# Single mutations in a nanobody against a Flavobacterium antitoxin domain, step by step

The target is the Antitoxin Xre/MbcA/ParS-like toxin-binding domain-containing protein from Flavobacterium, and the sequence used here may be only one domain of it. Antitoxins of this broad kind pair with a toxin and neutralise it.

Target sequence: MEERLEDSGLEVHEPAAVYNYMQTRLPDFNFMERLYNLVSLTEDTLAYWLSITPKTIRTYRKNRDLKLKANTKEQIVMLLLLYKHGEELFGDVKTFESWLAAPNISLGGVAPQQFLNTVNGIRLIDNKLTALAFGENA

The binder is a nanobody, a single antibody domain that reaches its target mainly through three loops, CDR1, CDR2 and CDR3.

Starting binder sequence: QVQLQESGGGLVQPGGSLRLSCAASGTLSSTLATGWYRQAPGKERELVASILIFDITDYAESVEGRFTISRDNVKNTLYLQMNSLKPEDTAMYYCRDERSGSWGQGTQVTVSS

In silico complex, binder last:
Amino acid sequence: MEERLEDSGLEVHEPAAVYNYMQTRLPDFNFMERLYNLVSLTEDTLAYWLSITPKTIRTYRKNRDLKLKANTKEQIVMLLLLYKHGEELFGDVKTFESWLAAPNISLGGVAPQQFLNTVNGIRLIDNKLTALAFGENA
Amino acid sequence: QVQLQESGGGLVQPGGSLRLSCAASGTLSSTLATGWYRQAPGKERELVASILIFDITDYAESVEGRFTISRDNVKNTLYLQMNSLKPEDTAMYYCRDERSGSWGQGTQVTVSS
């Protein structure tokens, strides 16, 4: 039974949203390729987020039959959900990425993008986006 | 509660084209899949095409290259452009929004000479 969870509009921290994407039959390549083309940061930064090397990213992008490790696919899915949330909040991806790159006082002066190499870090940053949406200082 | 209504089905000759529309009463999900399914008589409902976050698309092997899914977020409408239709594409076509779990009532596509 596929469990249907309530959509609260903050889908990165909703296990059901992540679970649904992990269960799709869509080739892993399509998720990897979309994230690569969506993120305007360096290949090194994306490699850092995914805990793989730039050479591995280039290999993945040439393999239409790509089979990702579960944790790598989960990272990719969560990053896509975070980016959609940021795009909706800021109006476009580039403005969201400017926020990701800027030092953040509530994070001890660290830029939010530095936290995106772990599932918990992505959730933390998504919670900051939620706080901004309700007029709170993130 | 999103309500979905399909349209654009009909009778067409092999090699012909149809464009299906799915009008939603509310906002279609921007983060979960929305897509088209079909059901031929005596068969189970099968996925035809879906569109996911950031317009990632997925197509059944039997329709790839012939069908194109798209959406208009201003109109909350999902489309399926069907080209090079074959008799085996004959089915009732349904749209679905995965966030709400909603289905439409279906539109019949019949491909015969």

Binder residues are numbered sequentially along this chain, not by an antibody scheme. Every structure and every outcome below is computed by a structure prediction model; no assay has tested any of it.

In the starting model, CDR2 does much of the work. Binder Phe54 lies against target Arg34, Leu38, Leu80, Tyr83 and Lys84, and its backbone hydrogen-bonds to Arg34. Binder Ile53 packs against target Tyr21, Leu80, Leu81 and Lys84, with a backbone hydrogen bond to Tyr21. Binder Leu52 touches target Tyr21, Ile56 sits on target Phe31 and Arg34, and Asp58 meets target Leu26. This part of the target is mostly helical and mixes greasy side chains with charged ones. CDR1 covers the neighbouring surface: binder Ser30 hydrogen-bonds to target Glu88, Thr31 to target Glu11 and Tyr21, and Leu32 rests on target Ala17. From CDR3, binder Arg99 forms a salt bridge with target Asp7.

Each step changes one residue of the current lead. A mutation whose predicted binding is better than the lead's is carried forward; otherwise the lead stays as it was.

1. The first step makes the mutation T31W in CDR1. With T31W applied, binding to the target is presumably reduced, and the starting design remains the current lead. Binder Thr31 hydrogen-bonds to target Glu11, makes a backbone hydrogen bond to target Tyr21 and packs against target Leu81. With Trp31 the model finds no placement it can trust, so there are no new contacts to compare. One plausible reason is that Trp replaces a small hydroxyl side chain with a very large, mostly nonpolar one, at a spot where the target offers charge as well as grease.

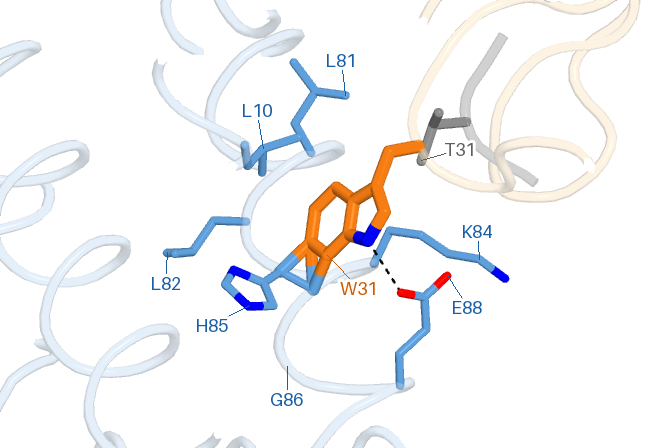
The T31W mutation in close-up, with the old side chain in gray, the new one in orange and target residues, including Leu81, Lys84, His85 and Glu88, in blue. These views use one predicted model apiece and draw its polar contacts as dashes; the text goes by what most predictions agree on, which may be fewer bonds.

2. The next step makes the mutation I56F in CDR2. I56F is predicted to impair binding, and by a large margin, so the lead is unchanged. Binder Ile56 is a compact, branched, nonpolar residue packed against target Phe31 and Arg34. Its replacement by Phe leaves the model without a reliable pose. Phe is also nonpolar, so loss of greasy character is unlikely to be the problem; its larger size may be, though no trustworthy contacts are available to show it.

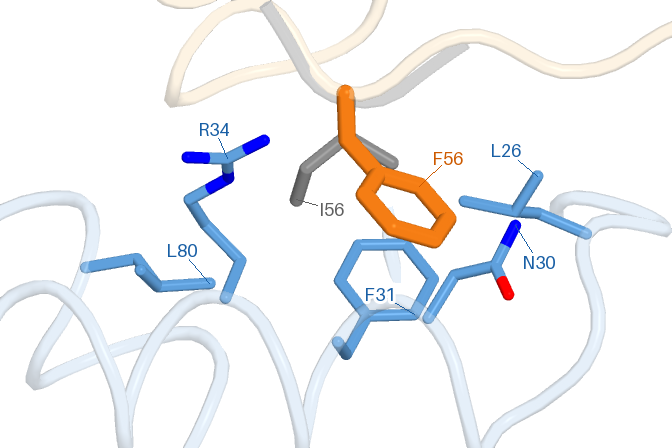
The I56F mutation, with the variant laid onto the earlier design's pose, near target Leu26, Asn30, Phe31, Arg34 and Leu80.

3. This step makes the mutation F54I in CDR2. Benchmarked against the current lead, the F54I variant is predicted to rank far lower for binding, and it is not carried forward. Binder Phe54 has the broadest set of contacts in the starting interface, spanning target Arg34, Leu38, Leu80, Tyr83 and Lys84. Ile at this position gives no dependable complex. It keeps the nonpolar character but loses the aromatic ring and some of the size, which suggests that grease alone is not enough to fill this site.

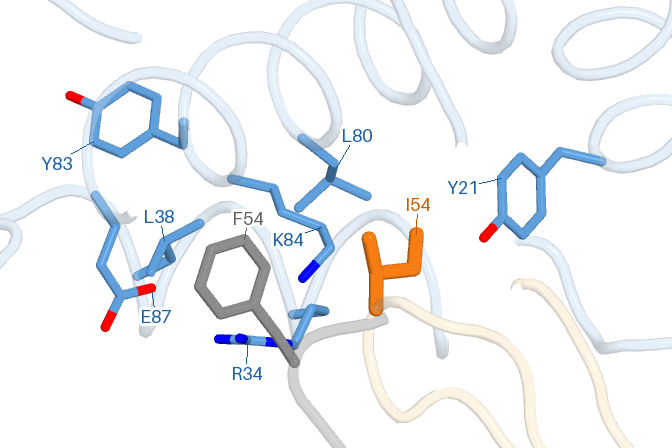
The F54I mutation, shown with target Tyr21, Arg34, Leu38, Leu80, Tyr83, Lys84 and Glu87.

4. Here the mutation is I53Y, again in CDR2. With I53Y applied, binding to the target is presumably much reduced, and the lead stays put. Binder Ile53 nestles against target Tyr21, Leu80, Leu81 and Lys84, while its backbone hydrogen-bonds to Tyr21. With Tyr in its place, the predicted complex is no longer well defined. Tyr is bulkier than Ile and carries a polar hydroxyl, and either feature may suit this largely nonpolar contact poorly.

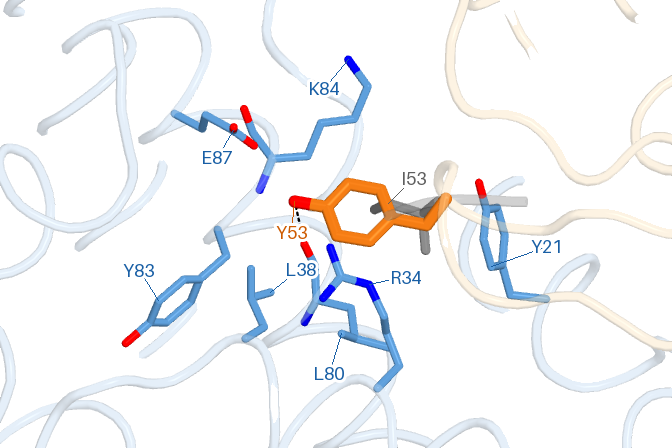
The I53Y mutation, shown with target Tyr21, Arg34, Leu38, Leu80, Tyr83, Lys84 and Glu87.

5. The mutation E98D moves to CDR3, next to binder Arg99. E98D is predicted to improve binding, and it becomes part of the current lead. Neither the original Glu98 nor the new Asp98 keeps a steady contact with the target. The change retains the negative charge and shortens the side chain, but the contacts do not explain the better predicted result.

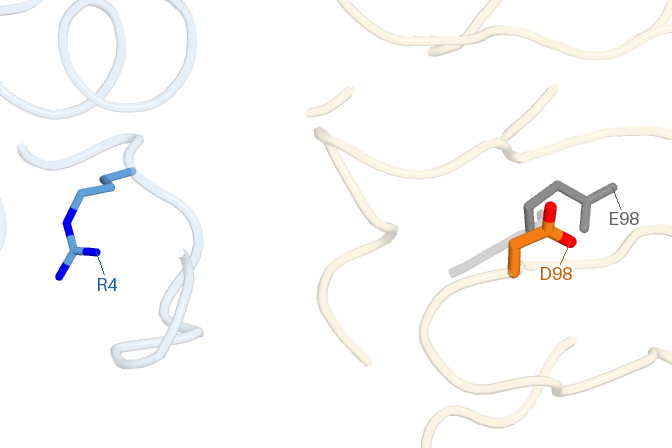
The E98D mutation in CDR3, shown with target Arg4.

6. This step returns to CDR1 with the mutation T31Y. Benchmarked against the current lead, the T31Y variant is predicted to rank higher for binding, and it becomes the new lead. In the lead just before this change, binder Thr31 has a backbone hydrogen bond to target Tyr21 and packs against target Leu81. Tyr31 keeps both and adds much more: its side chain hydrogen-bonds to target Glu88 and to the backbone of target Gly9 and His85, and it packs against target Lys84, His85 and Glu88. Binder Leu52 also gains contact with target Phe31. The likely advantage is that Tyr joins a broad aromatic ring to a polar hydroxyl, and this mixed surface can use both.

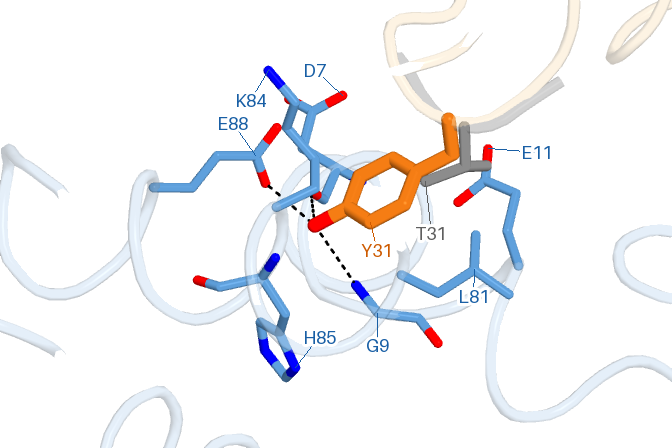
The T31Y mutation, shown with target Asp7, Gly9, Glu11, Leu81, Lys84, His85 and Glu88.

7. The same position changes again, this time with the mutation Y31L. With Y31L applied, binding to the target is presumably much reduced, so Tyr31 stays in the lead. Binder Tyr31 holds target Glu88 and the backbone of target Gly9 and His85 through hydrogen bonds, and also packs against target Leu81 and Lys84. The Leu31 variant has no pose worth reading contacts from. Leu is nonpolar and cannot make the side-chain hydrogen bonds that Tyr makes, which probably contributes to the loss.

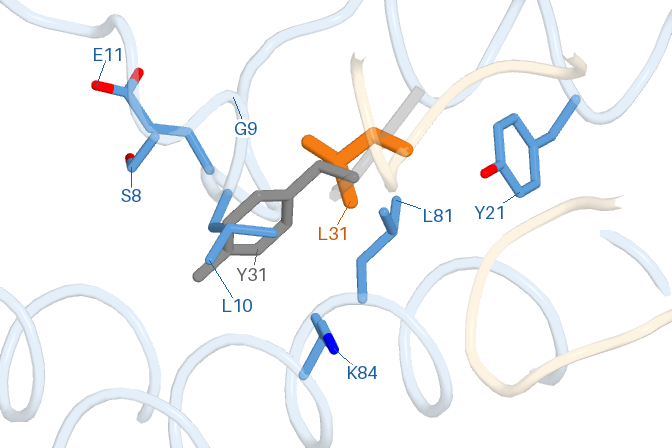
The Y31L mutation, shown with target Ser8, Gly9, Leu10, Glu11, Tyr21, Leu81 and Lys84.

8. Back in CDR2, the mutation is F54E. F54E is predicted to impair binding severely, and it is dropped. Binder Phe54 still packs against target Arg34, Leu38, Leu80, Tyr83 and Lys84 in the lead. The variant is modelled in a different pose, where Glu54 has no lasting contact with the target. Glu could in principle attract the positive charges of target Arg34 and Lys84, but a charged side chain is probably a poor substitute for an aromatic one beside Leu38, Leu80 and Tyr83.

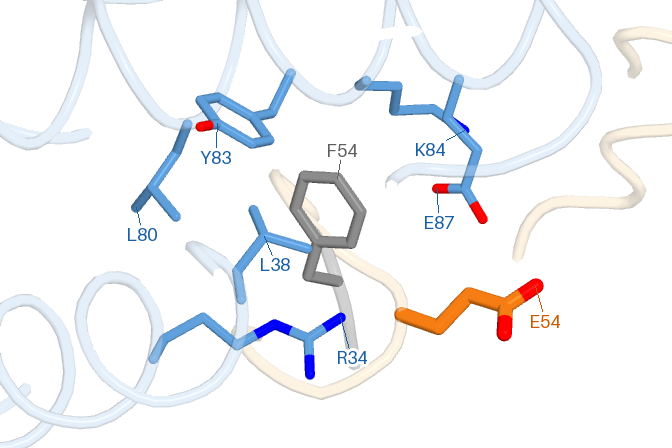
The F54E mutation, shown with target Arg34, Leu38, Leu80, Tyr83, Lys84 and Glu87.

9. Binder position 54 is changed once more, with the mutation F54Q. Benchmarked against the current lead, the F54Q variant is predicted to rank far lower for binding, and Phe54 is retained. The contacts at stake are the same: the packing across target Arg34, Leu38, Leu80, Tyr83 and Lys84, plus the backbone hydrogen bond to Arg34. Gln yields no credible placement. It is uncharged but still polar, and it has no ring, so it probably cannot replace the nonpolar aromatic surface of Phe.

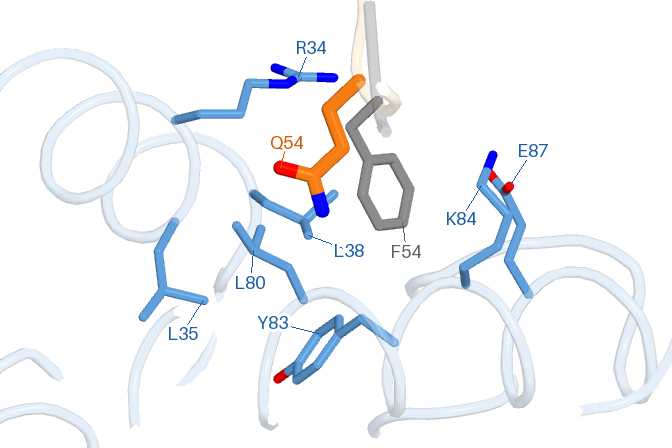
The F54Q mutation, with the variant laid onto the earlier design's pose, near target Arg34, Leu35, Leu38, Leu80, Tyr83, Lys84 and Glu87.

10. In CDR1, the mutation is L32Y. With L32Y applied, binding to the target is presumably enhanced, and the variant becomes the current lead. Binder Leu32 rests on target Ala17 alone. Tyr32 keeps that contact, extends it to target Ala16 and hydrogen-bonds to target Glu14. The neighbouring binder Ala33 also gains a backbone hydrogen bond to target Tyr21. A reasonable inference is that Tyr suits a spot where small nonpolar residues lie next to an acidic one, because it can pack and hydrogen-bond at once.

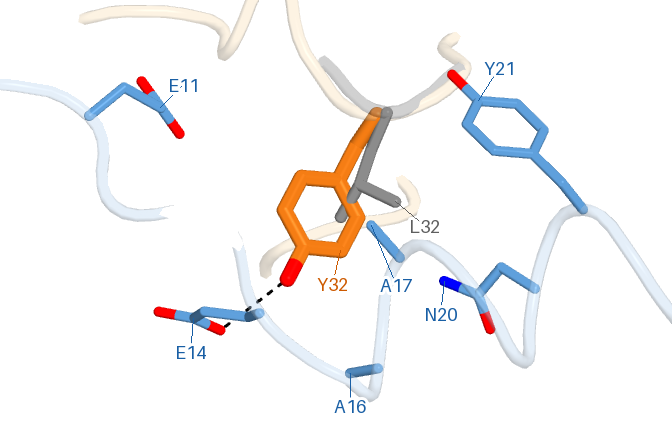
The L32Y mutation, shown with target Glu11, Glu14, Ala16, Ala17, Asn20 and Tyr21.

11. The neighbouring residue is next, with the mutation A33L. A33L is predicted to impair binding by a wide margin, and Ala33 remains. Binder Ala33 contributes through its backbone, which hydrogen-bonds to target Tyr21. Leu33 loses that bond and makes only glancing contact with target Tyr21 and Thr24. Nearby, binder Ser30 loses its packing on target Lys84, and Tyr31 loses its packing on target His85. The larger side chain may be disturbing a closely fitted part of CDR1.

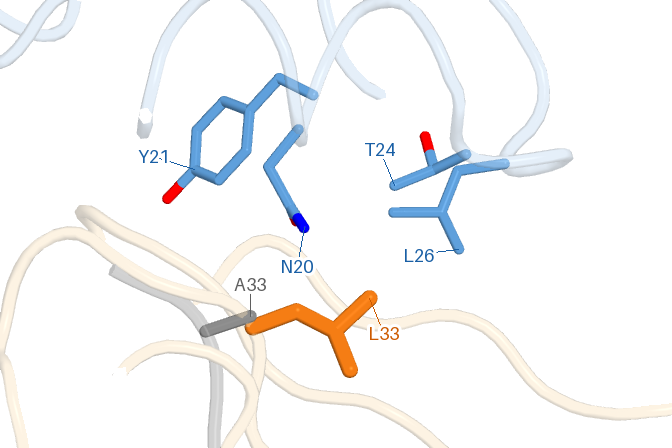
The A33L mutation, shown with target Asn20, Tyr21, Thr24 and Leu26.

12. The same position takes a second change, the mutation A33F. Benchmarked against the current lead, the A33F variant is predicted to rank far lower for binding, so the lead again keeps Ala33. Phe33 does pack against target Asn20 and Tyr21, but the pose shifts and the backbone hydrogen bond from residue 33 disappears. Binder Tyr32 picks up a backbone hydrogen bond to target Tyr21 and packing on target Leu81 and Lys84. Meanwhile binder Tyr31 gives up its own backbone bond to Tyr21 and its packing on Leu81, and Ser30 leaves Lys84. The new contacts evidently do not compensate in the prediction, and the bulk of Phe is a plausible cause of the rearrangement.

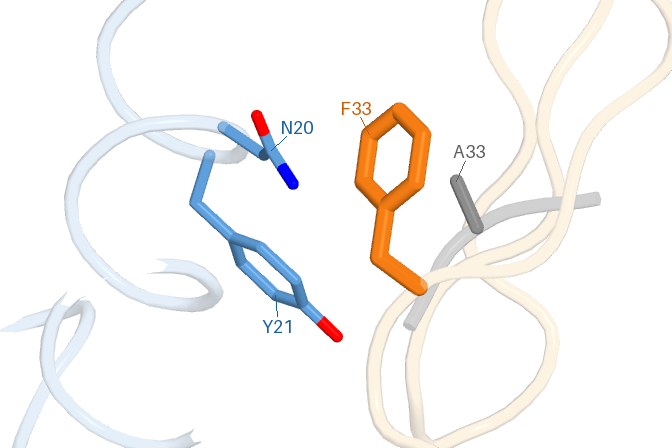
The A33F mutation, shown with target Asn20 and Tyr21.

13. Elsewhere in CDR1, the mutation is S29M. With S29M applied, binding to the target is presumably much reduced, and the lead is unchanged. Binder Ser29 hydrogen-bonds to target Glu11. Met29 has no steady contact with the target, and the packing of binder Ser30 on target Lys84 and the backbone hydrogen bond from Ala33 to target Tyr21 are lost as well. Met is nonpolar and has no hydroxyl to offer an acidic neighbour, which fits the loss of the Glu11 bond.

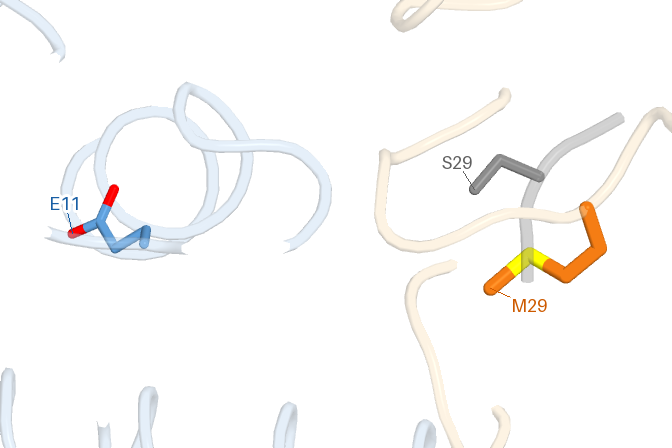
The S29M mutation, shown with target Glu11.

14. The mutation Y32V revisits a position changed earlier. Y32V is predicted to impair binding strongly, so Tyr32 stays. Val32 still packs against target Ala16 and Ala17, but the hydrogen bond to target Glu14 is gone. Other contacts rearrange: binder Tyr31 reaches target Ser8, Asp58 hydrogen-bonds to target Thr24, and the backbone bond from Ala33 switches from target Tyr21 to target Asn20. Val is small and nonpolar, so the missing polar contact with Glu14 probably matters, although the wider rearrangement may contribute too.

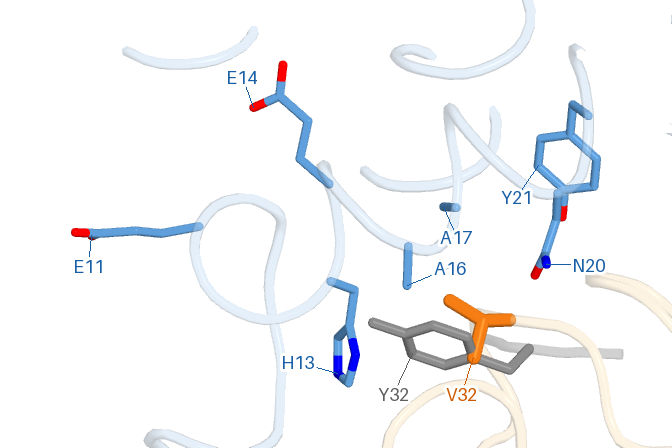
The Y32V mutation, shown with target Glu11, His13, Glu14, Ala16, Ala17, Asn20 and Tyr21.

15. The mutation T57M falls in CDR2, between binder Ile56 and Asp58. Benchmarked against the current lead, the T57M variant is predicted to rank higher for binding, and it is carried forward. Binder Thr57 only grazes target Leu26; Met57 grazes Leu26 and target Asn30. Such slight contact is too little to account for the predicted gain, so the cause remains open.

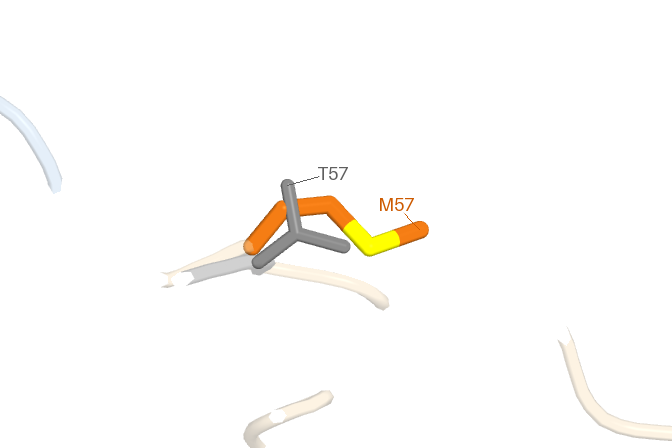
The T57M mutation in CDR2, where no target residue is close enough to be drawn.

The lead after this step is the overall best design. It carries T31Y, L32Y, T57M and E98D, and is predicted to bind far better than the starting design.

Final binder sequence: QVQLQESGGGLVQPGGSLRLSCAASGTLSSYYATGWYRQAPGKERELVASILIFDIMDYAESVEGRFTISRDNVKNTLYLQMNSLKPEDTAMYYCRDDRSGSWGQGTQVTVSS

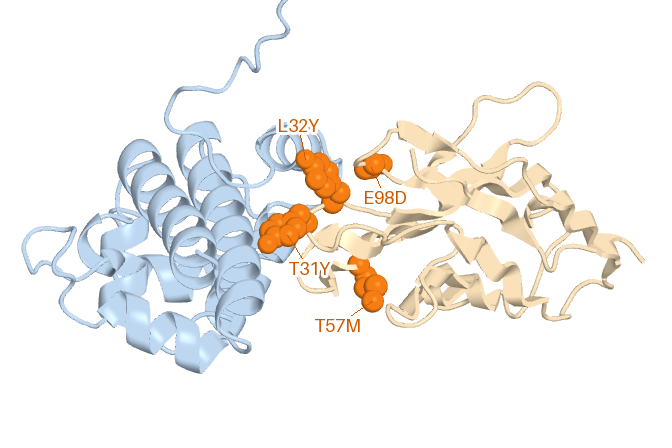
The whole final complex, with the target in pale blue, the binder in pale orange and the side chains that differ from the start as orange spheres.

What this target wants from a binder, as far as these predictions go, is a firm CDR2 anchor with a polar, aromatic CDR1 beside it. In the final model, binder Phe54 still covers target Arg34, Leu38, Leu80, Tyr83 and Lys84. The predictions favor Phe there over Ile, Glu and Gln, which points to a side chain that is both nonpolar and aromatic. They also favor keeping binder Ile53 and Ile56 as compact nonpolar residues, although only one larger aromatic replacement was tried at each.

In CDR1, the predictions favor Tyr at binder positions 31 and 32. At 31, Tyr is preferred over Thr and Leu, and it serves target Glu88 and Leu81 together; Trp, tried only in the starting design, fell below Thr. Being aromatic or being greasy therefore seems not to be enough by itself at position 31; a ring with a hydroxyl does best. At 32, Tyr is preferred over Leu and Val, with target Glu14 beside Ala16 and Ala17. Binder position 33 appears to need something small, since both Leu and Phe cost its backbone bond to target Tyr21. Position 29 seems better with Ser than Met, though that rests on a single comparison.

In CDR3, binder Arg99 ends in a salt bridge with target Glu14 rather than Asp7. A positive charge looks sensible near these acidic residues, but no mutation tested it. The predicted gains from E98D and T57M are worth keeping in this design, but without an explanation from contacts they make weak general rules. The main things the predictions advise against are polar or non-aromatic side chains at 54, extra bulk at 33, 53 and 56, and purely nonpolar replacements at 31 and 32.